Interviewer: A tyrosine flanked by greasy side chains marks this site on NusB, a transcription antitermination protein from Campylobacteraceae. Facing it is a helical minibinder of 89 residues.

The target: MATRHQARQAVVSLLYAYEMGTDSKEFLEEFLEDKKIRNERKTQVVETFNKILEKKDDIDNVFKQHLKDEDISKVGLVERSIIRLGIFEIKFADTDKAVVINEAIELAKELASDTSPRFVNAILDKVSK

The starting binder: MSADERADLELRLSSAEADQKIALNMANYFARRFPRAVGDLIRGIESGKNSPEEIIDLTNRAIDYLQQYIMYATEYDRLAVEIARLKAQ

Co-folded model of the target and the binder:
Amino acid sequence: MATRHQARQAVVSLLYAYEMGTDSKEFLEEFLEDKKIRNERKTQVVETFNKILEKKDDIDNVFKQHLKDEDISKVGLVERSIIRLGIFEIKFADTDKAVVINEAIELAKELASDTSPRFVNAILDKVSK
Amino acid sequence: MSADERADLELRLSSAEADQKIALNMANYFARRFPRAVGDLIRGIESGKNSPEEIIDLTNRAIDYLQQYIMYATEYDRLAVEIARLKAQ
């Protein structure tokens, strides 16, 4: 079974793909199967992805509050996806903030670049439960 | 260049490099699947057992994978240019 961390990686990848315009059900099914994310873990990933999209305006309003220009478009797509998942988990999934931040830092190390962990940490640390 | 300007440049470069890495991964993902979709279309036609509607669906699937590949390959190239610009500053 896929780990909780692997599930988070998949959600971030799906959010990135969605922002690029890759949002078909066929893609979602094939991508998760390629990652060996099945059964209950697949249901959890799909539910989280869909809930983030449903709450995107609320999530992005929180995101903007902690950006100097309130301009999300200046943030890379991978970093946006990590931060959106993090905000969702803190504000709407009642996940412990320290856990969310630690996971987001690891996602940034794996999926993004050298300065991304610091940036992601700085934004999520400011988010209130 | 001020310290603030250098820090901003480093963040922009880092973000662009991260986005380029995943764009390449996505381009490769669709590049592997496009030939399979074309193969399915060819076999569907050769069987003689598919309705015109079914052949259209197979064609659209192949076209979709090619379009997705082109999109991510184009994004990769755009980011290569942006990265070069940022490194030259």

How should we read the comparisons?

Designer: Every structure and every effect on binding is computed, not measured. That tyrosine is the target's Y16. Replacements are always in the binder, and each candidate is compared with the incumbent, the best design so far.

Interviewer: What does A18I/Y65K do?

Designer: It is expected to help, and becomes the incumbent. On the first helix, I18 reaches beyond the target's A112 to V78 and L111. On the second, K65 trades a hydrogen bond to target E30 for salt bridges with E26 and E30. Either nonpolar packing or charge pairing could be responsible.

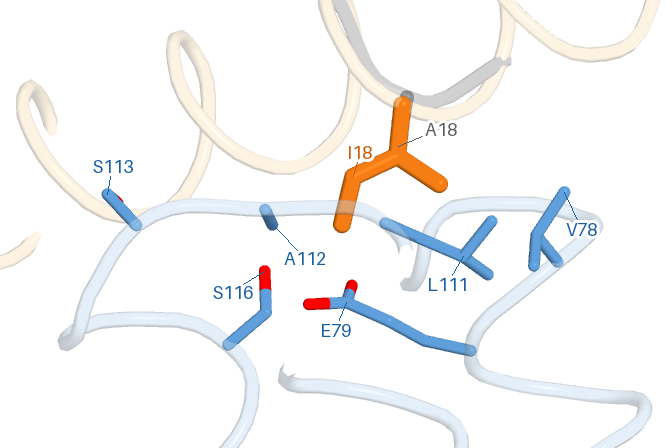
A18I beside target V78, L111 and A112, with the old side chain gray, the new one orange and the target blue. Throughout, dashed lines are the polar contacts of just the one model drawn; only those that persist from model to model count as bonds in the text.

Interviewer: And I22R?

Designer: No real change is expected, so I22 stays. Arginine keeps isoleucine's contacts with target Y16 and V78 and adds a hydrogen bond to S13. Lost packing at binder L11 and S14 may offset that.

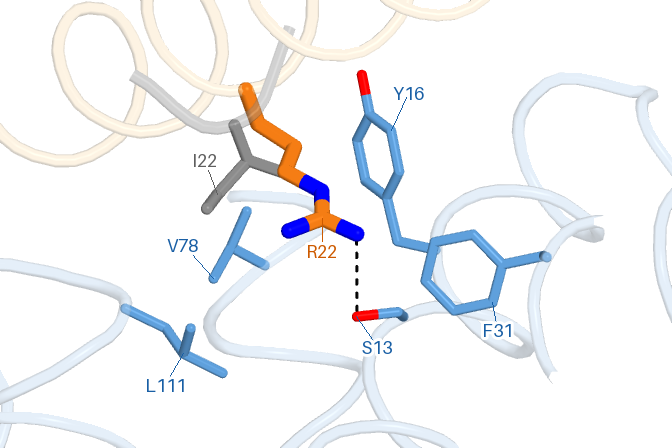
I22R among target S13, Y16 and V78.

Interviewer: What about F30Y?

Designer: That is expected to hurt. Phenylalanine rests against target T22 and F27, while tyrosine hardly reaches either, suggesting that the added hydroxyl fits poorly.

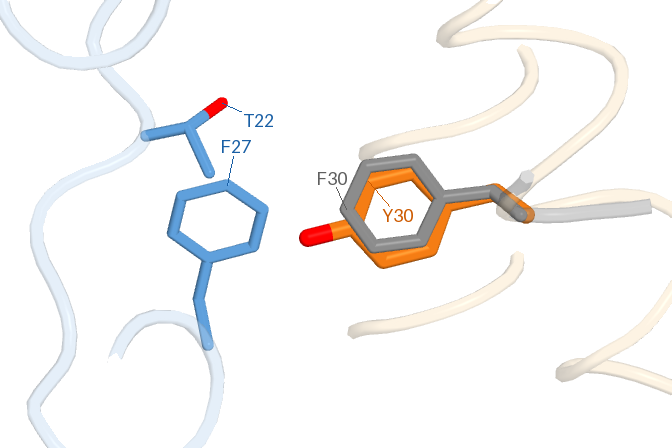
F30Y near target T22 and F27.

Interviewer: Q68L, on the second helix?

Designer: The prediction is that it hurts. Leucine still lies against target T22 but cannot make glutamine's hydrogen bond, so the polar tip probably matters. Binder F30 loses touch with T22 as well.

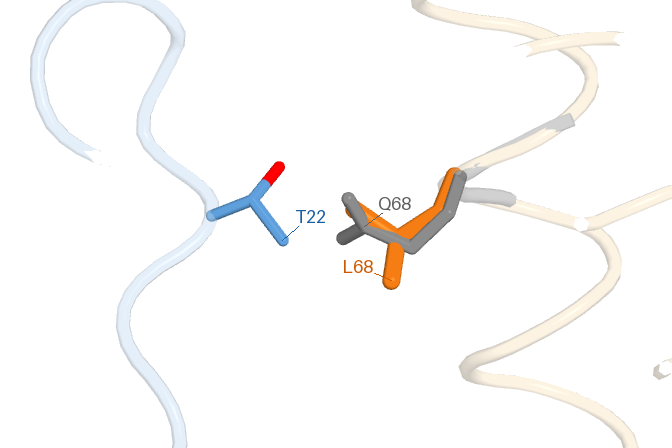
Q68L beside target T22.

Interviewer: How does E10T/R33H/Y72T fare?

Designer: It is expected to hurt badly. In the incumbent, R33 pairs with target E30, while Y72 covers target Y16 and M20 and hydrogen-bonds to T22. E10 only grazes the target. The candidate has no reliable modelled placement, so its contacts are unknown and the blame cannot be divided.

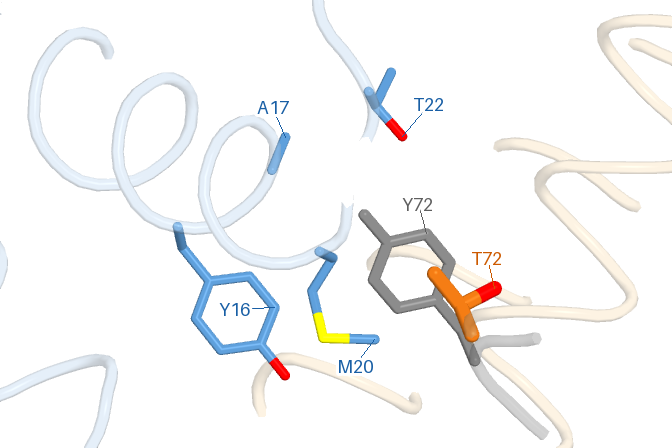
Y72T with target Y16, M20 and T22.

Interviewer: And F30Y/E75L?

Designer: This should also hurt greatly, and again no trustworthy complex emerges. Beforehand, F30 meets target T22 and F27, and E75 leans on target M20. F30Y is unfavorable alone, and E75L may compound it.

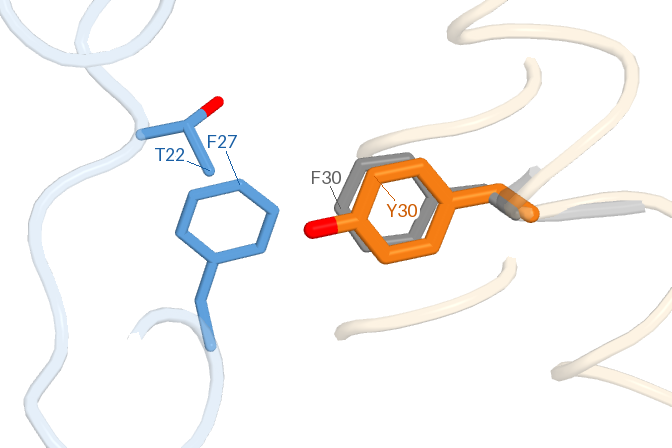
F30Y laid onto the earlier design's pose, near target T22 and F27.

Interviewer: What happens with Y72F?

Designer: It is expected to hurt severely. The ring still contacts target Y16 and M20, but the hydrogen bond to T22 disappears. Since only the hydroxyl is removed, that bond looks like an important anchor for the second helix.

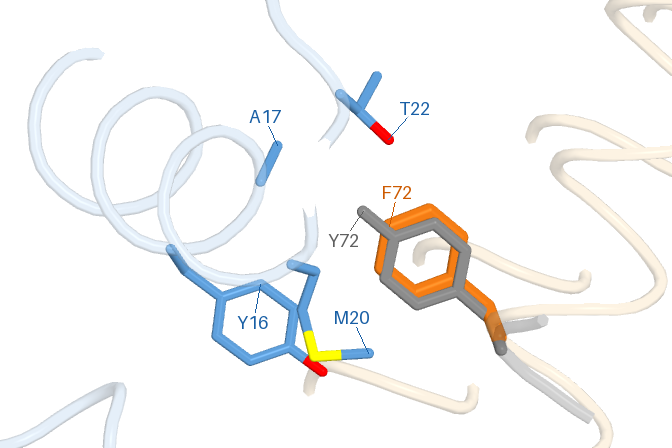
Y72F among target Y16, M20 and T22.

Interviewer: E10Y, early in the first helix?

Designer: Predicted binding is about the same. Both side chains merely brush target T115, so the ring finds little to cover.

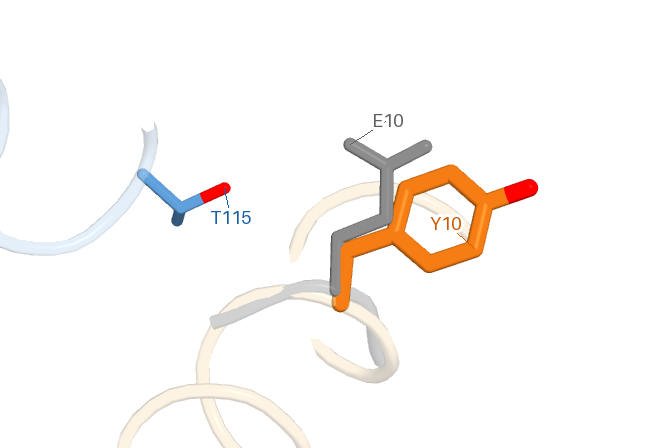
E10Y near target T115.

Interviewer: What of M26I/Y72L?

Designer: The pair is expected to hurt a great deal. I26 keeps methionine's contacts with target Y16 and F27 and adds A17, but L72 scarcely reaches target Y16, M20 or T22. Losing the tyrosine is the likelier cause, given Y72F, though M26I is never seen alone.

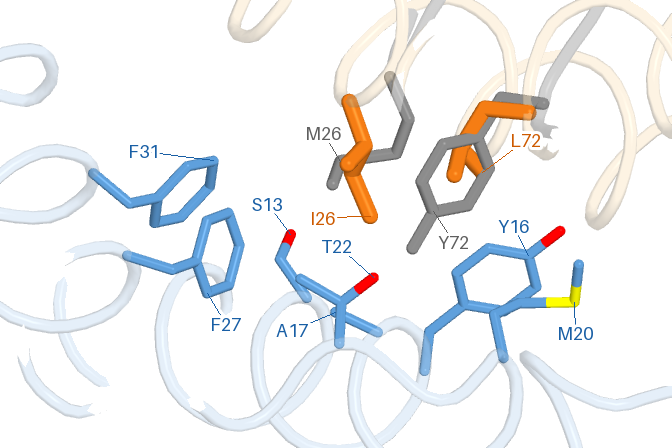
M26I/Y72L with target Y16, A17, M20, T22 and F27.

Interviewer: And E10L?

Designer: It comes out neutral in the prediction. Leucine, like glutamate, only skims target T115, which fits a position at the rim of the interface. E10 stays.

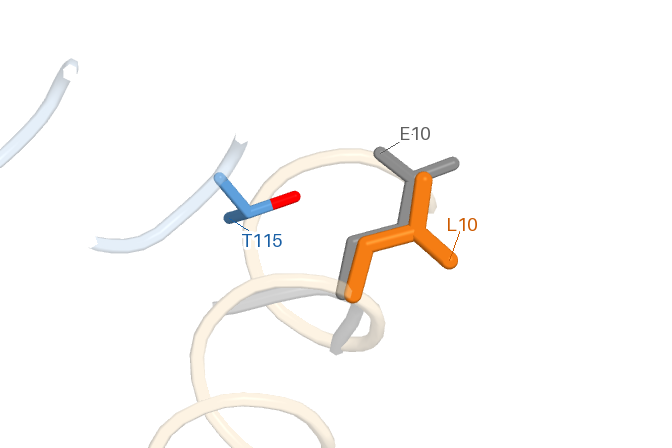
E10L near target T115.

Interviewer: How about A23F/Q68L?

Designer: Expect it to hurt sharply. Where alanine hardly meets target Y16, F23 presses on M20 and L77, and binder Y72 loses its contact with Y16. L68 again lacks the hydrogen bond to target T22. The new bulk may unsettle Y72, adding to the cost of Q68L.

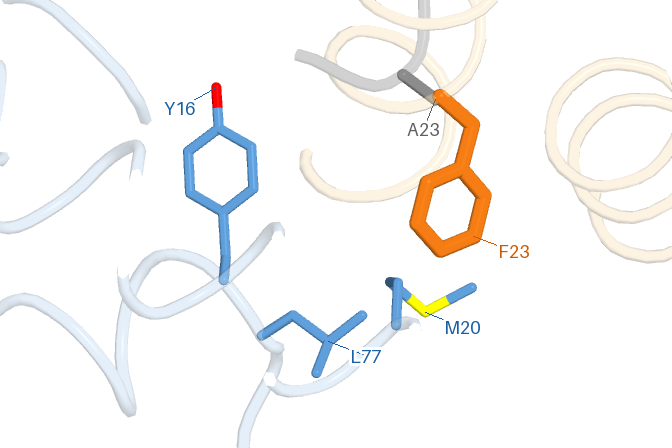
A23F among target Y16, M20 and L77.

Interviewer: What does S15K do?

Designer: It is predicted to hurt heavily. Serine hydrogen-bonds to target E79, whereas lysine lies against K74 and V75, with its charge close to the target's R80. Crowding and repulsion are both plausible causes.

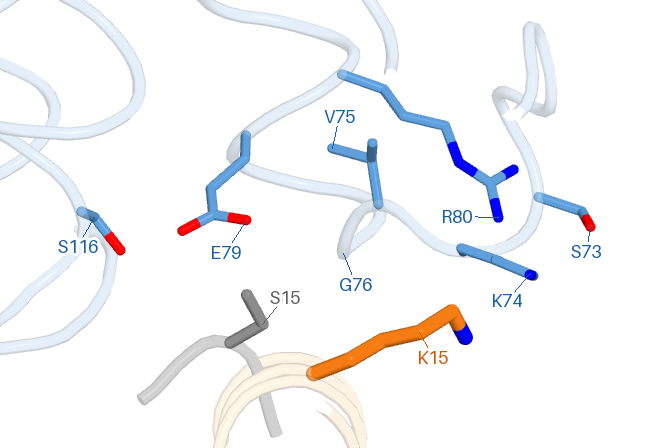
S15K beside target K74, V75, E79 and R80.

Interviewer: And S15G?

Designer: This one is expected to help, and joins A18I/Y65K in the incumbent. Glycine gives up the bond to target E79 and makes almost no contact itself. However, binder D4 and D8 gain salt bridges to target K68 and K74 respectively, and binder L11 also meets K74. Removing the side chain may let this end of the helix settle closer.

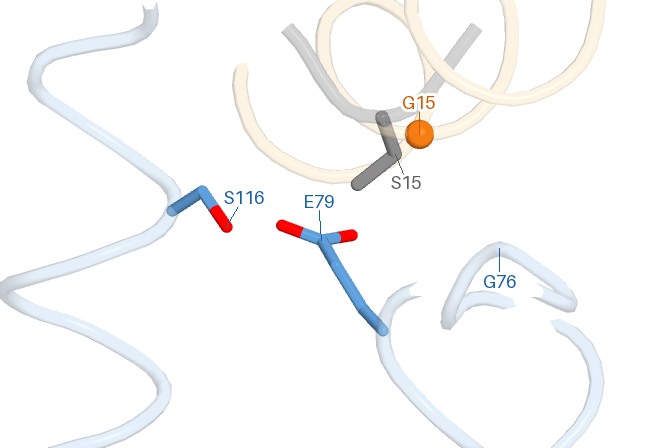
S15G near target G76, E79 and S116.

Interviewer: What about I18A/I22M/N68 in place of glutamine, that is, I18A/I22M/Q68N?

Designer: Together they are expected to help, and all are carried forward. Back at alanine, position 18 gives up target V78, E79 and L111 for A112. M22 keeps target Y16 and V78 and picks up L111, while the shorter N68 preserves the hydrogen bond to target T22. Binder S14 also gains bonds to target E79 and S113. Flexible methionine may take over packing from position 18, but no single replacement can be credited.

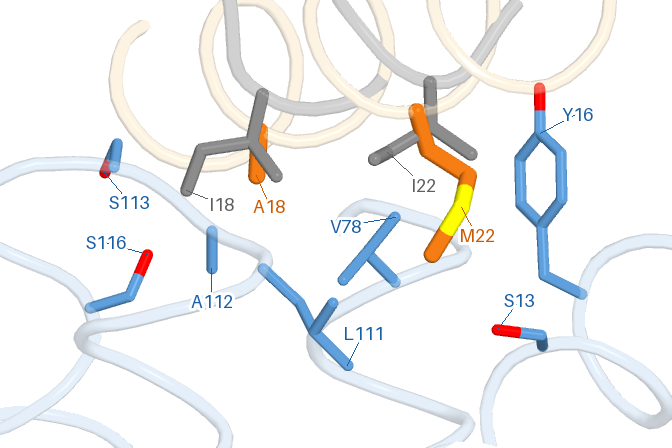
I18A/I22M with target Y16, V78, L111 and A112.

Interviewer: R32N?

Designer: It should make little difference, and the incumbent stands. Arginine's salt bridge to target D34 goes, and asparagine finds no lasting partner. Binder R33 picks up D34, which may compensate.

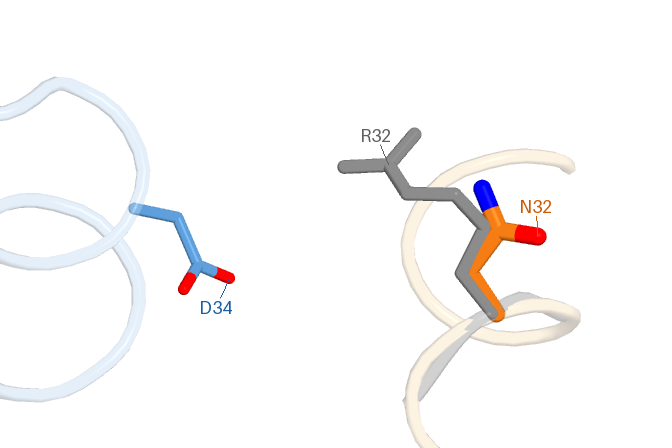
R32N near target D34.

Interviewer: How does S14M/A18L/Y72I compare?

Designer: It is expected to hurt. M14 exchanges serine's hydrogen bonds for packing against target T115, S116 and P117. L18 spreads from target A112 to neighbors including V78 and L111, but I72 loses the bond to target T22 and only grazes M20. The added nonpolar contact apparently cannot repay these losses.

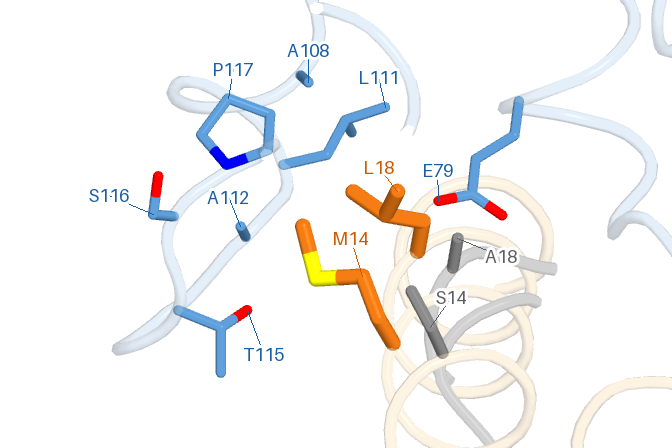
S14M/A18L beside target E79, L111, A112, T115 and S116.

Interviewer: And R12E?

Designer: The predicted effect is negligible. Arginine lies against target K74, and glutamate hardly touches it. Opposite charge alone does not produce a salt bridge here.

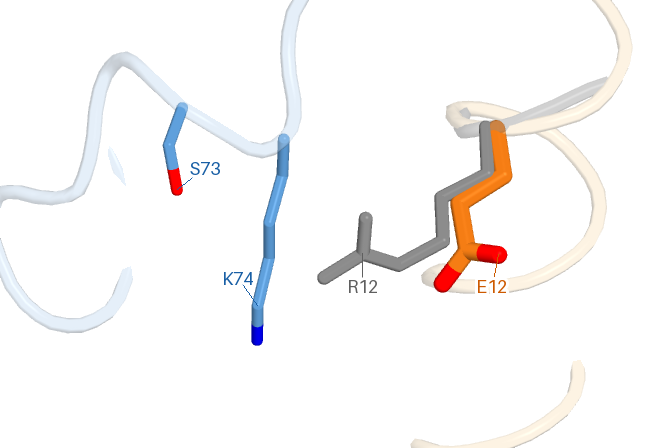
R12E near target S73 and K74.

Interviewer: What comes of R33M/K65H/N68Q?

Designer: It is expected neither to help nor to hurt. M33 swaps a salt bridge with target E30 for packing on E30 and D34. H65 hydrogen-bonds to E30 in place of lysine's salt bridges, and Q68 keeps the bond to target T22. Binder R61 switches from target E26 to E30, perhaps cushioning the lost charges.

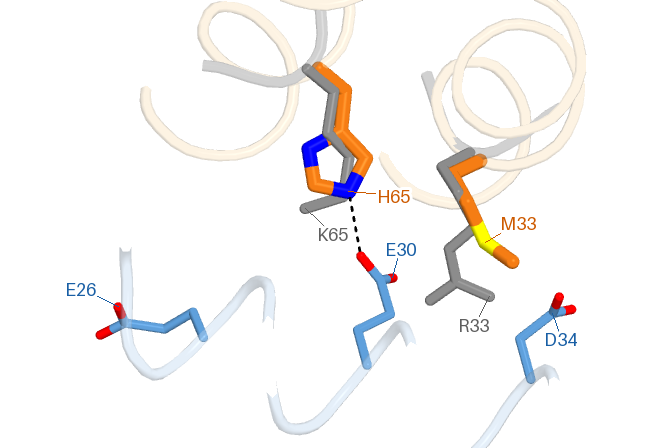
R33M/K65H with target E26, E30 and D34.

Interviewer: And L11I/R12T?

Designer: Modelled binding holds level. I11 covers target K74, V75 and F119 as leucine does, while T12 largely loses arginine's contact with K74, which again seems dispensable.

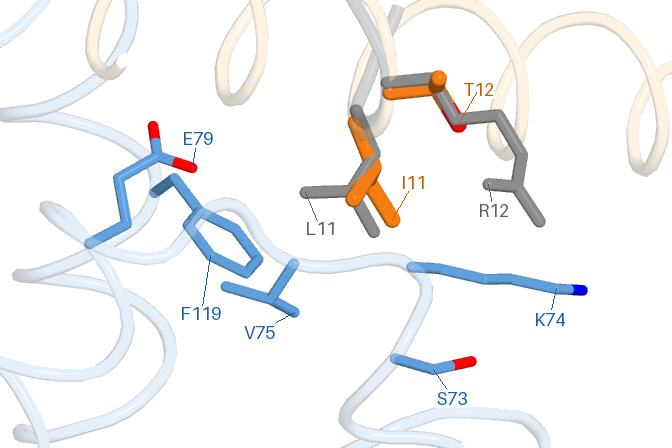
L11I/R12T among target K74, V75 and F119.

Interviewer: Which design ranks highest overall?

Designer: The one carrying S15G/I22M/Y65K/Q68N relative to the start. It is predicted to bind far better than the starting binder, with a confidently modelled interface.

Its sequence: MSADERADLELRLSGAEADQKMALNMANYFARRFPRAVGDLIRGIESGKNSPEEIIDLTNRAIDKLQNYIMYATEYDRLAVEIARLKAQ

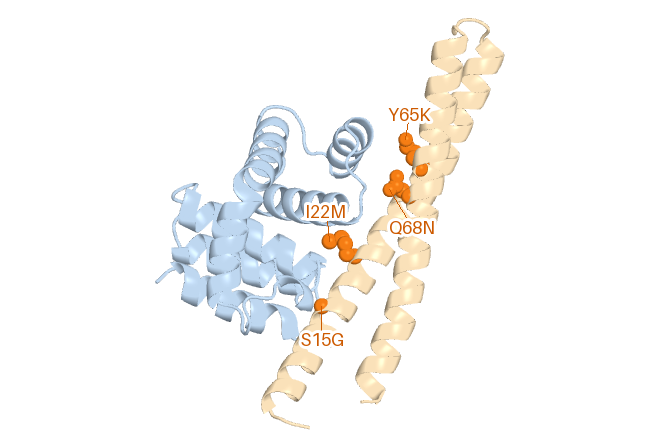
The final complex, with the target pale blue, the binder pale orange and side chains that differ from the start as orange spheres.

Interviewer: So what does this target want from a binder?

Designer: Around target Y16, M20, T22 and F27, the predictions favor tyrosine at binder position 72, phenylalanine at 30 and an amide at 68 that can hydrogen-bond to T22. Along the first helix, they favor glycine at 15 and, in combination with N68, alanine at 18 and methionine at 22. The best model also keeps a nonpolar residue at 11, the hydrogen bonds of S14, and bonds from D19, K21 and Y29 to the target's backbone, though those last positions are never varied.

At the edges, it sets acidic residues against target K68 and K74 and basic ones against E26 and E30, while binder positions 10, 12 and 32 tolerate the replacements seen. The predictions disfavor lysine at 15, tyrosine at 30, leucine at 68, possibly bulk at 23, and every candidate that gives up Y72.